# Antibody substitutions against a putative Se/S carrier protein-like domain

Target, a putative Se/S carrier protein-like domain-containing protein from Eubacteriales: MDCLGIMESGNYVYKLCSILEKKGYVFEVVSVPCHIAKSGCGYCLKFPEEYMDLVVNEAYVNKMPILEIYQVKPGFKKNKYTLIK

Starting antibody Fv: VH: QVQLQESGPGLVKPSETLSLTCTVSGGSISGYLWSWIRQPPGKGLEWIGYISDSGTANYNPSLKSRVTISVDTAKNQFSLNLNSVTAADTAVYYCARQDTAESPSGVEVLVMGVWGQGTPVTVSS VL: DIVMTQSPLSLPVTPGEPASMSCRSSQSLLHSIVGNLLDWYLQKPGQSPQLLIYLASTRFSGVSDRFSGSGSGTNFTLKISRVEAEDVGVYYCMQSLEYPRTFGPGTKVDIK

Here is the predicted structure of the unmutated complex.
């Protein structure tokens, strides 16, 4: 099950993605879905739930903390988003 | 209908480890977050932590150094271990399933919609 | 941690009359996407807690429409329009904005 990590800025998302990639973890930067976008489109990190601790810890030690985490469930016609952190 | 049942010793000696199991029946452990909550006698509720079906856990910082929550999807169970117990750990311990609930925006939130009946644990010196 | 407070701590009630109780948080529970992350639970005597209200004002499935929640930010109210004997118990508010989840101390509702 996939998670979306919301960060303060898209720059943080791309930087975190790059840091993880250099460590051998390839995750996706995706547009924030409209259902969870606050005032406009932005970017967030998409990662499998089993990598939660890795992603959160790497963000923390690099002083770019994950602000919120949504779980994505595949829906019949559209995805469902659950705020989990 | 899903049902949760706590089990384990009702009496634990100080400095030992409290071990509890929550057995899930009438539903699958997969796809949910699973919580432990406790209530000291005559007092309020304290959230202990949760675990996902994939094993990702989150603990109350007040207990983090002593607590471990684990999941066994094959047995449809999740468990609580609390190390080095004292009289302050005497409580009724509840397990709960976190259900999704829809907000007006269509984004879901987590609520504790299903609870076990609770199991009393006394730490006696 | 978000500190939750409740008043009154004890609420004697008369069957058939309305009842009201308050919950306050040390910081705003308002989330811009989902709303106010404040839940209400009832623990009847000898029972485990049961969810009544989530997102401050939405009744959980199967909960009587005699219960209503309101409020926003740091101040929340739970009302019972006509108290019944089965409403006796301790009412807890809980914030779900952040971890650890934290509960208020409870409002104990008893028949006079």
């Amino acid at each position: 099950m996939d998670c979306l990590g919301i960060m303060e800025s898209g720059n943080y998302v791309y930087k975190l993605c790059s840091i993880l990639e250099k460590k051998g973890y390839v995750f996706e930067v995706v547009s924030v879905p409209c259902h969870i976008a606050k005032s406009g489109c932005g970017y967030c990190l998409k990662f499998p739930e089993e990598y939660m601790d890795l992603v959160v810890n790497e963000a923390y030690v690099n002083k770019m903390p994950i602000l919120e985490i949504y779980q994505v469930k595949p829906g019949f016609k559209k995805n469902k988003y659950t705020l989990i952190k | 209908q899903v049902q949760l049942q706590e089990s384990g010793p009702g009496l634990v000696k100080p400095s030992e480890t409290l071990s509890l199991t929550c057995t899930v029946s009438g539903g699958s452990i997969s796809g949910y977050l699973w919580s432990w909550i406790r209530q000291p006698p005559g007092k309020g509720l304290e959230w202990i932590g949760y675990i996902s079906d994939s094993g990702t856990a989150n603990y109350n910082p007040s207990l983090k150094s002593r607590v471990t929550i684990s999941v066994d999807t094959a047995k449809n169970q999740f468990s609580l271990n609390l190390n080095s117990v004292t009289a302050a750990d005497t409580a009724v311990y509840y397990c709960a399933r976190q259900d999704t609930a829809e907000s007006p925006s269509g984004v879901e939130v987590l609520v504790m919609g299903v609870w076990g009946q609770g199991t009393p644990v006394t730490v006696s010196s | 941690d978000i500190v939750m407070t409740q008043s009154p701590l004890s609420l004697p009630v008369t069957p058939g009359e309305p009842a009201s109780m308050s919950c306050r948080s040390s910081q705003s529970l308002l989330h811009s996407i989902v709303g106010n992350l404040l839940d209400w639970y009832l623990q009847k005597p000898g029972q485990s807690p049961q969810l009544l209200i989530y997102l401050a004002s939405t009744r959980f499935s199967g909960v009587s429409d005699r219960f209503s929640g309101s409020g926003s930010g740091t101040n929340f109210t739970l009302k019972i329009s006509r108290v019944e004997a089965e409403d006796v118990g301790v009412y807890y508010c809980m914030q779900s904005l952040e971890y650890p989840r934290t509960f208020g101390p409870g409002t104990k509702v008893d028949i006079k």

The site centers on the target's C-terminal stretch, Lys80 to Lys85, flanked by His35 to Lys38, Glu49 to Asp53 and a strand bearing Glu68 and Tyr70. Initially, CDR-H3 pairs with the C-terminal strand, CDR-H2 faces Glu49, and the light chain meets Ile36, Lys38, Glu68 and the chain's end.

Antibody residues carry H: or L: and are numbered sequentially along each chain; target residues have no prefix. All structures and binding outcomes here come from computation, not measurement.

## Step 1: L:tyrosine 99 to lysine

Predicted affinity rises when L:tyrosine 99 becomes lysine. In CDR-L3, the tyrosine hydrogen-bonds to the Ile84 backbone and rests against Lys85, whereas the lysine holds no lasting contact. However, H:Tyr50 and L:Leu97 gain hydrogen bonds to Lys85, and L:Val34 settles against Leu83. Removing the ring may let these neighbors fit the target's tail better. This design becomes the current lead.

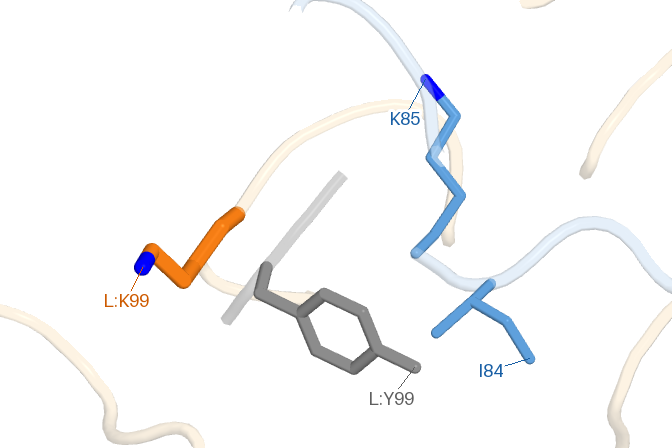
L:tyrosine 99 to lysine beside Ile84 and Lys85, with the old side chain gray, the new one orange and target residues blue. Dashes in these pictures mark polar contacts in a single prediction; a bond that most other predictions lack is treated as absent in the text.

## Step 2: H:glycine 106 to tryptophan

Changing H:glycine 106 to tryptophan makes predicted binding far weaker. The glycine's backbone hydrogen bond to Lys80 gives way to side-chain packing, while H:Glu102 loses its salt bridge and H:Glu108 its packing with that same lysine. The bulky indole probably disturbs how CDR-H3 wraps Lys80. Glycine stays.

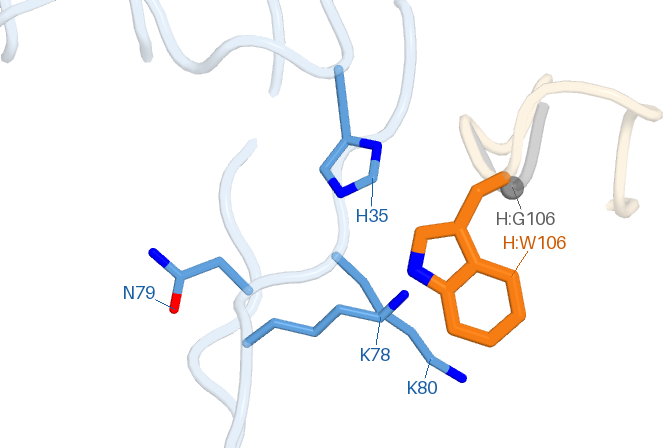
H:glycine 106 to tryptophan with His35, Lys78, Asn79 and Lys80.

## Step 3: H:alanine 101 to glutamate

The substitution of H:alanine 101 to glutamate is predicted to be tolerated, without benefit. Neither residue steadily touches the target from this CDR-H3 position, so the added charge apparently finds no partner. The current lead is unchanged.

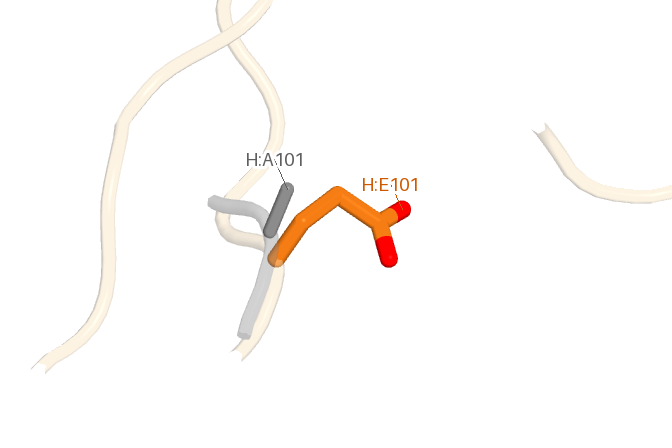
H:alanine 101 to glutamate, with no target residue near enough to draw.

## Step 4: H:leucine 110 to proline

With H:leucine 110 changed to proline, predicted affinity falls. The leucine in CDR-H3 lies against Thr82; proline only grazes Leu83, and H:Val107 loses contact with Tyr81. Proline's shorter reach and constrained backbone likely loosen the loop's fit along the strand. Leucine is retained.

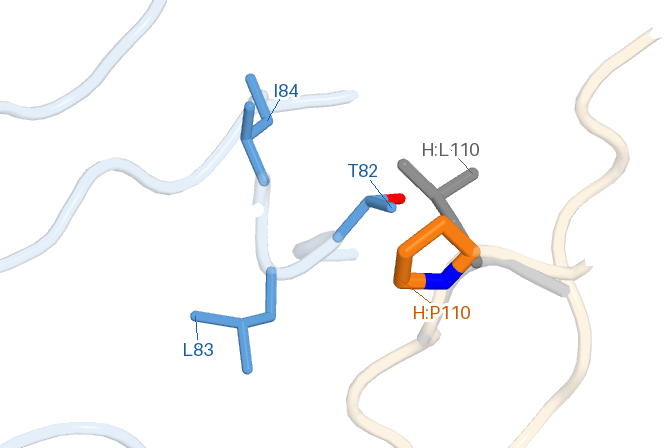
H:leucine 110 to proline near Thr82, Leu83 and Ile84.

## Step 5: H:serine 52 to phenylalanine

Replacing H:serine 52 with phenylalanine is predicted to be advantageous. This CDR-H2 position trades a hydrogen bond to Glu49 for packing against Glu49, Met52 and Ile84. Covering that partly hydrophobic patch seems to outweigh both the lost bond and the loss of H:Glu108's contact with Lys80. The phenylalanine joins L:Lys99 in the current lead.

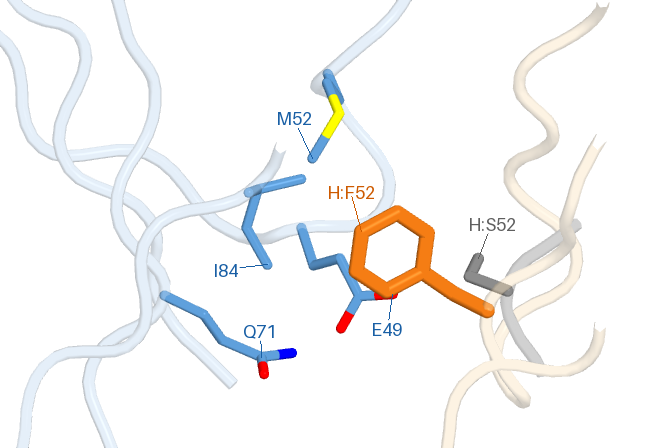
H:serine 52 to phenylalanine among Glu49, Met52, Gln71 and Ile84.

## Step 6: H:serine 103 to alanine

Predicted affinity holds level when H:serine 103 becomes alanine. Neither side chain in this part of CDR-H3 engages the target consistently, suggesting that the hydroxyl contributes little. The substitution is not carried forward.

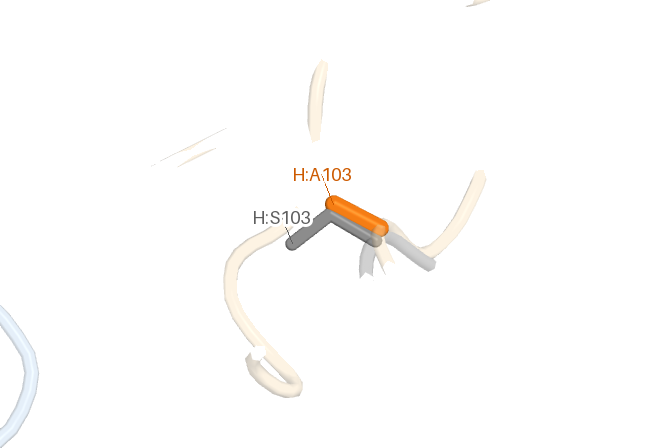
H:serine 103 to alanine, with no target residue within drawing range.

## Step 7: H:glutamate 108 to lysine

Taking H:glutamate 108 to lysine decreases predicted affinity. The CDR-H3 backbone still pairs with Tyr81 and Leu83, and packing on Thr82 persists. What disappears is the hydrogen bond to Thr82, along with the H:Glu102 salt bridge to Lys80. A positive charge plausibly suits this lysine-rich surface poorly, so glutamate remains.

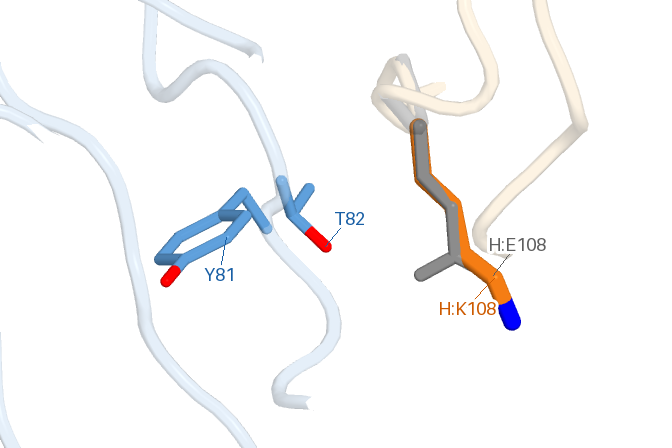
H:glutamate 108 to lysine alongside Tyr81 and Thr82.

## Step 8: H:tyrosine 50 to glutamate and L:histidine 31 to phenylalanine

Together, H:tyrosine 50 to glutamate and L:histidine 31 to phenylalanine are predicted to be severely damaging. In CDR-H2, the tyrosine packs against Lys85 and hydrogen-bonds to its backbone; glutamate does neither, and L:Arg101 also loses its bond to that backbone. In CDR-L1, phenylalanine keeps the histidine's packing on Glu68 and Leu83 but cannot hydrogen-bond to Glu68.

A new contact between L:Leu37 and Leu83 evidently fails to compensate. Either substitution, or both, could be responsible, and neither is kept.

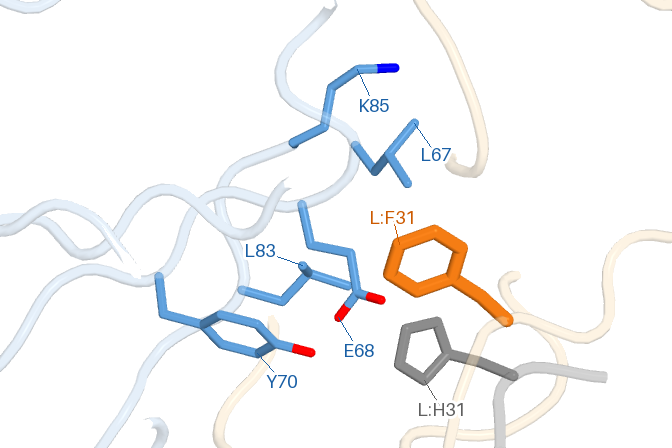
L:histidine 31 to phenylalanine with Leu67, Glu68, Tyr70, Leu83 and Lys85.

## Step 9: H:threonine 56 to valine

H:threonine 56 to valine leaves predicted binding about the same. The similarly shaped valine preserves this CDR-H2 position's contact with Met52 and adds one with Glu50. Shape may matter more here than the hydroxyl. The current lead keeps threonine.

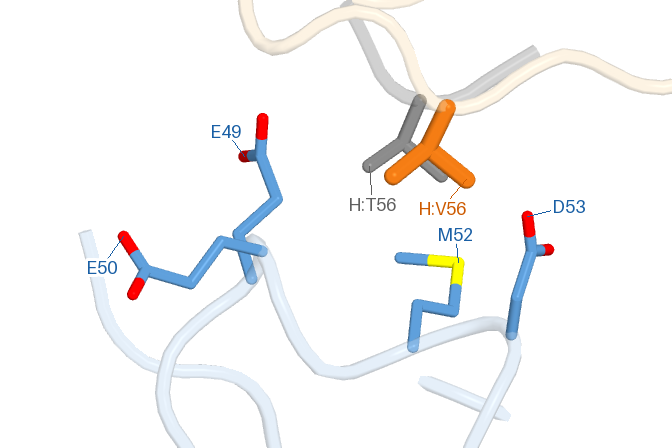
H:threonine 56 to valine near Glu49, Glu50, Met52 and Asp53.

## Step 10: H:alanine 101 to proline and L:serine 32 to threonine

Predicted binding is stronger with H:alanine 101 changed to proline and L:serine 32 to threonine. The proline, like the alanine, has no stable target contact, and the CDR-L1 threonine brushes Lys38 just as serine does. Nearby, H:Thr100 gains a hydrogen bond to Lys73. Proline might steady CDR-H3 in a shape that permits this bond, but the two substitutions' effects cannot be separated. Both enter the current lead.

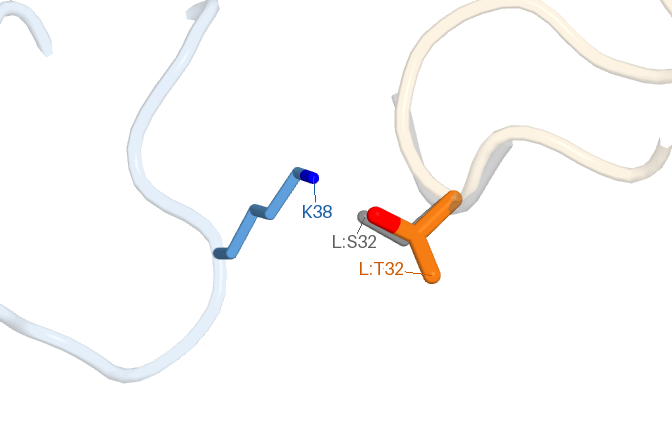
L:serine 32 to threonine next to Lys38.

## Step 11: L:threonine 32 to proline

Changing L:threonine 32 to proline has no clear effect on predicted affinity. A glancing contact with Lys38 becomes fuller packing, but leaning on a flexible lysine probably offers little. Threonine stays.

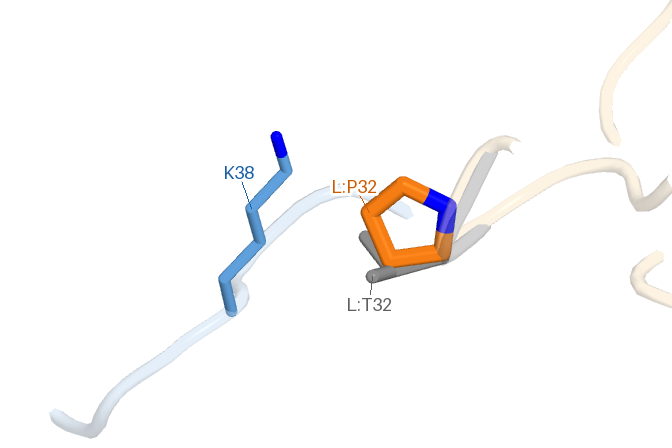
L:threonine 32 to proline beside Lys38.

## Step 12: L:leucine 97 to methionine

L:leucine 97 to methionine is predicted to be neutral. Both residues hydrogen-bond to Lys85 through the CDR-L3 backbone, which likely explains why the side-chain swap matters so little. Leucine is kept.

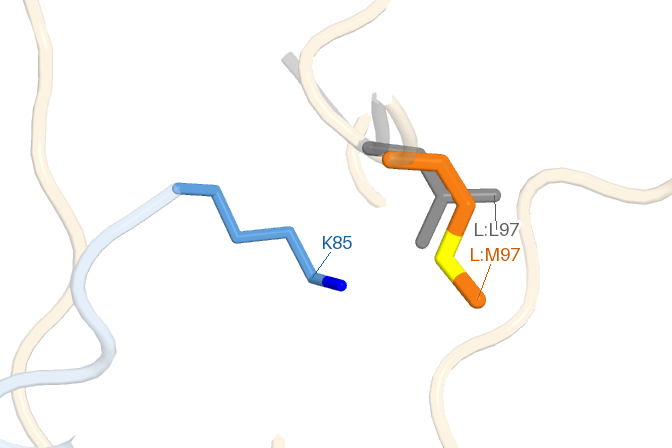
L:leucine 97 to methionine near Lys85.

## Step 13: L:isoleucine 33 to threonine

When L:isoleucine 33 becomes threonine, predicted affinity is essentially unchanged. The CDR-L1 isoleucine packs against Ile36 and Lys38, while the smaller threonine only skims His35, Ile36 and Tyr70. Meanwhile, H:Gly106 regains a backbone hydrogen bond to Lys80. The changes may offset each other, or this packing may simply count for little. Isoleucine remains.

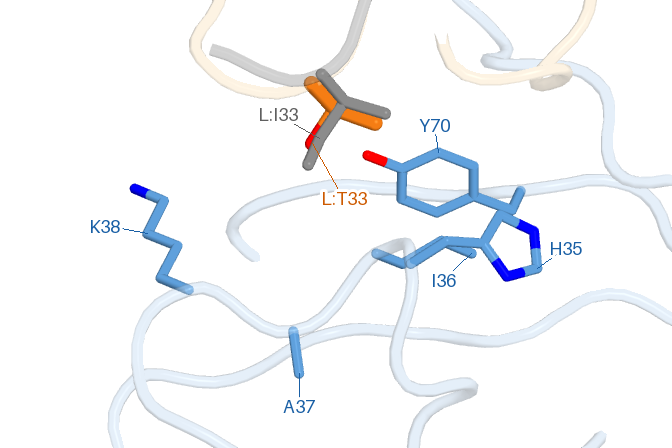
L:isoleucine 33 to threonine with His35, Ile36, Ala37, Lys38 and Tyr70.

## Step 14: L:valine 34 to isoleucine

Predicted affinity decreases with L:valine 34 to isoleucine. Both side chains reach Leu83 from CDR-L1, but with isoleucine present, L:His31 no longer packs on that leucine. The extra carbon may crowd a snug cluster. The current lead retains valine.

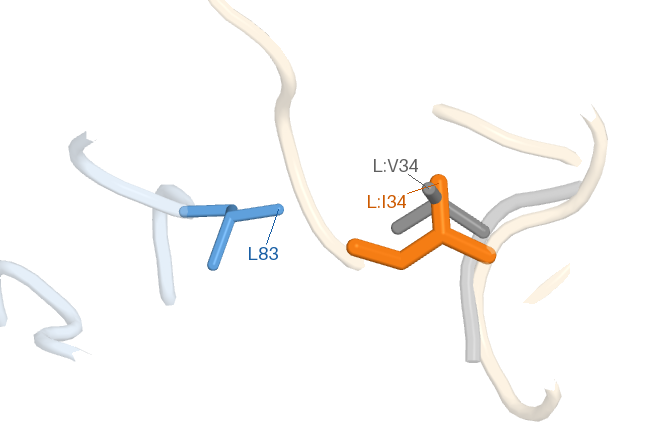
L:valine 34 to isoleucine against Leu83.

## Step 15: H:serine 105 to glycine

The substitution of H:serine 105 to glycine is predicted to make little difference. Either residue has only marginal contact with His35 from CDR-H3, so the serine side chain appears dispensable. The change is not adopted.

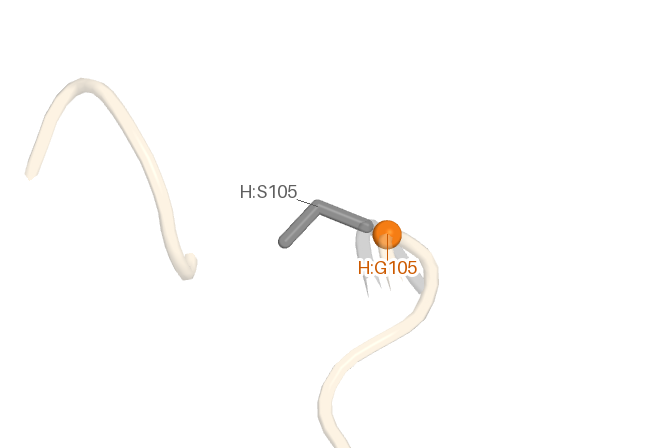
H:serine 105 to glycine, with no target residue close enough to show.

## The final design

The best design is the lead from step 10, combining L:tyrosine 99 to lysine, H:serine 52 to phenylalanine, H:alanine 101 to proline and L:serine 32 to threonine. Its predicted binding is far stronger than the starting antibody's, and its interface is modelled with confidence.

Final sequence: VH: QVQLQESGPGLVKPSETLSLTCTVSGGSISGYLWSWIRQPPGKGLEWIGYIFDSGTANYNPSLKSRVTISVDTAKNQFSLNLNSVTAADTAVYYCARQDTPESPSGVEVLVMGVWGQGTPVTVSS VL: DIVMTQSPLSLPVTPGEPASMSCRSSQSLLHTIVGNLLDWYLQKPGQSPQLLIYLASTRFSGVSDRFSGSGSGTNFTLKISRVEAEDVGVYYCMQSLEKPRTFGPGTKVDIK

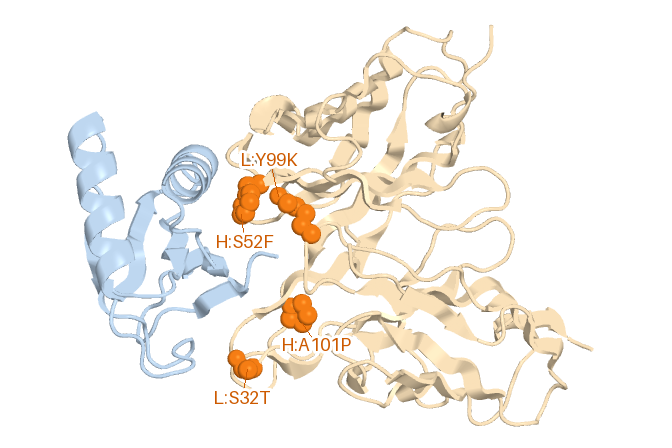
The whole final complex, with the target pale blue, the antibody pale orange and side chains that differ from the start as orange spheres.

## What this target wants from a binder

The predictions favor a CDR-H3 that pairs backbone to backbone with Tyr81 and Leu83 and offers acidic side chains to the neighboring lysines. In the final model, H:Glu102 forms a salt bridge with Lys80, and H:Glu108 forms one with Lys73 while hydrogen-bonding to Thr82. H:Thr100 also bonds to Lys73, and H:Leu110 supplies aliphatic packing on Thr82 and Ile84.

Around that strand, they favor an aromatic ring at H:52 over Met52 and Ile84, and the compact L:Val34 against Leu83. Lysine outperforms tyrosine at L:99, apparently by letting other residues engage the target's tail. Hydrogen bonds from H:Tyr50, L:Leu97 and L:Arg101 to Lys85, and from L:His31 to Glu68, look worth preserving, though none is removed in isolation.

The models disfavor tryptophan at H:106, lysine at H:108, proline at H:110, isoleucine at L:34, and glutamate at H:50 combined with phenylalanine at L:31. The single substitutions tried at H:56, H:101, H:103, H:105, L:32, L:33 and L:97 are predicted to be tolerated, but offer no clear gain.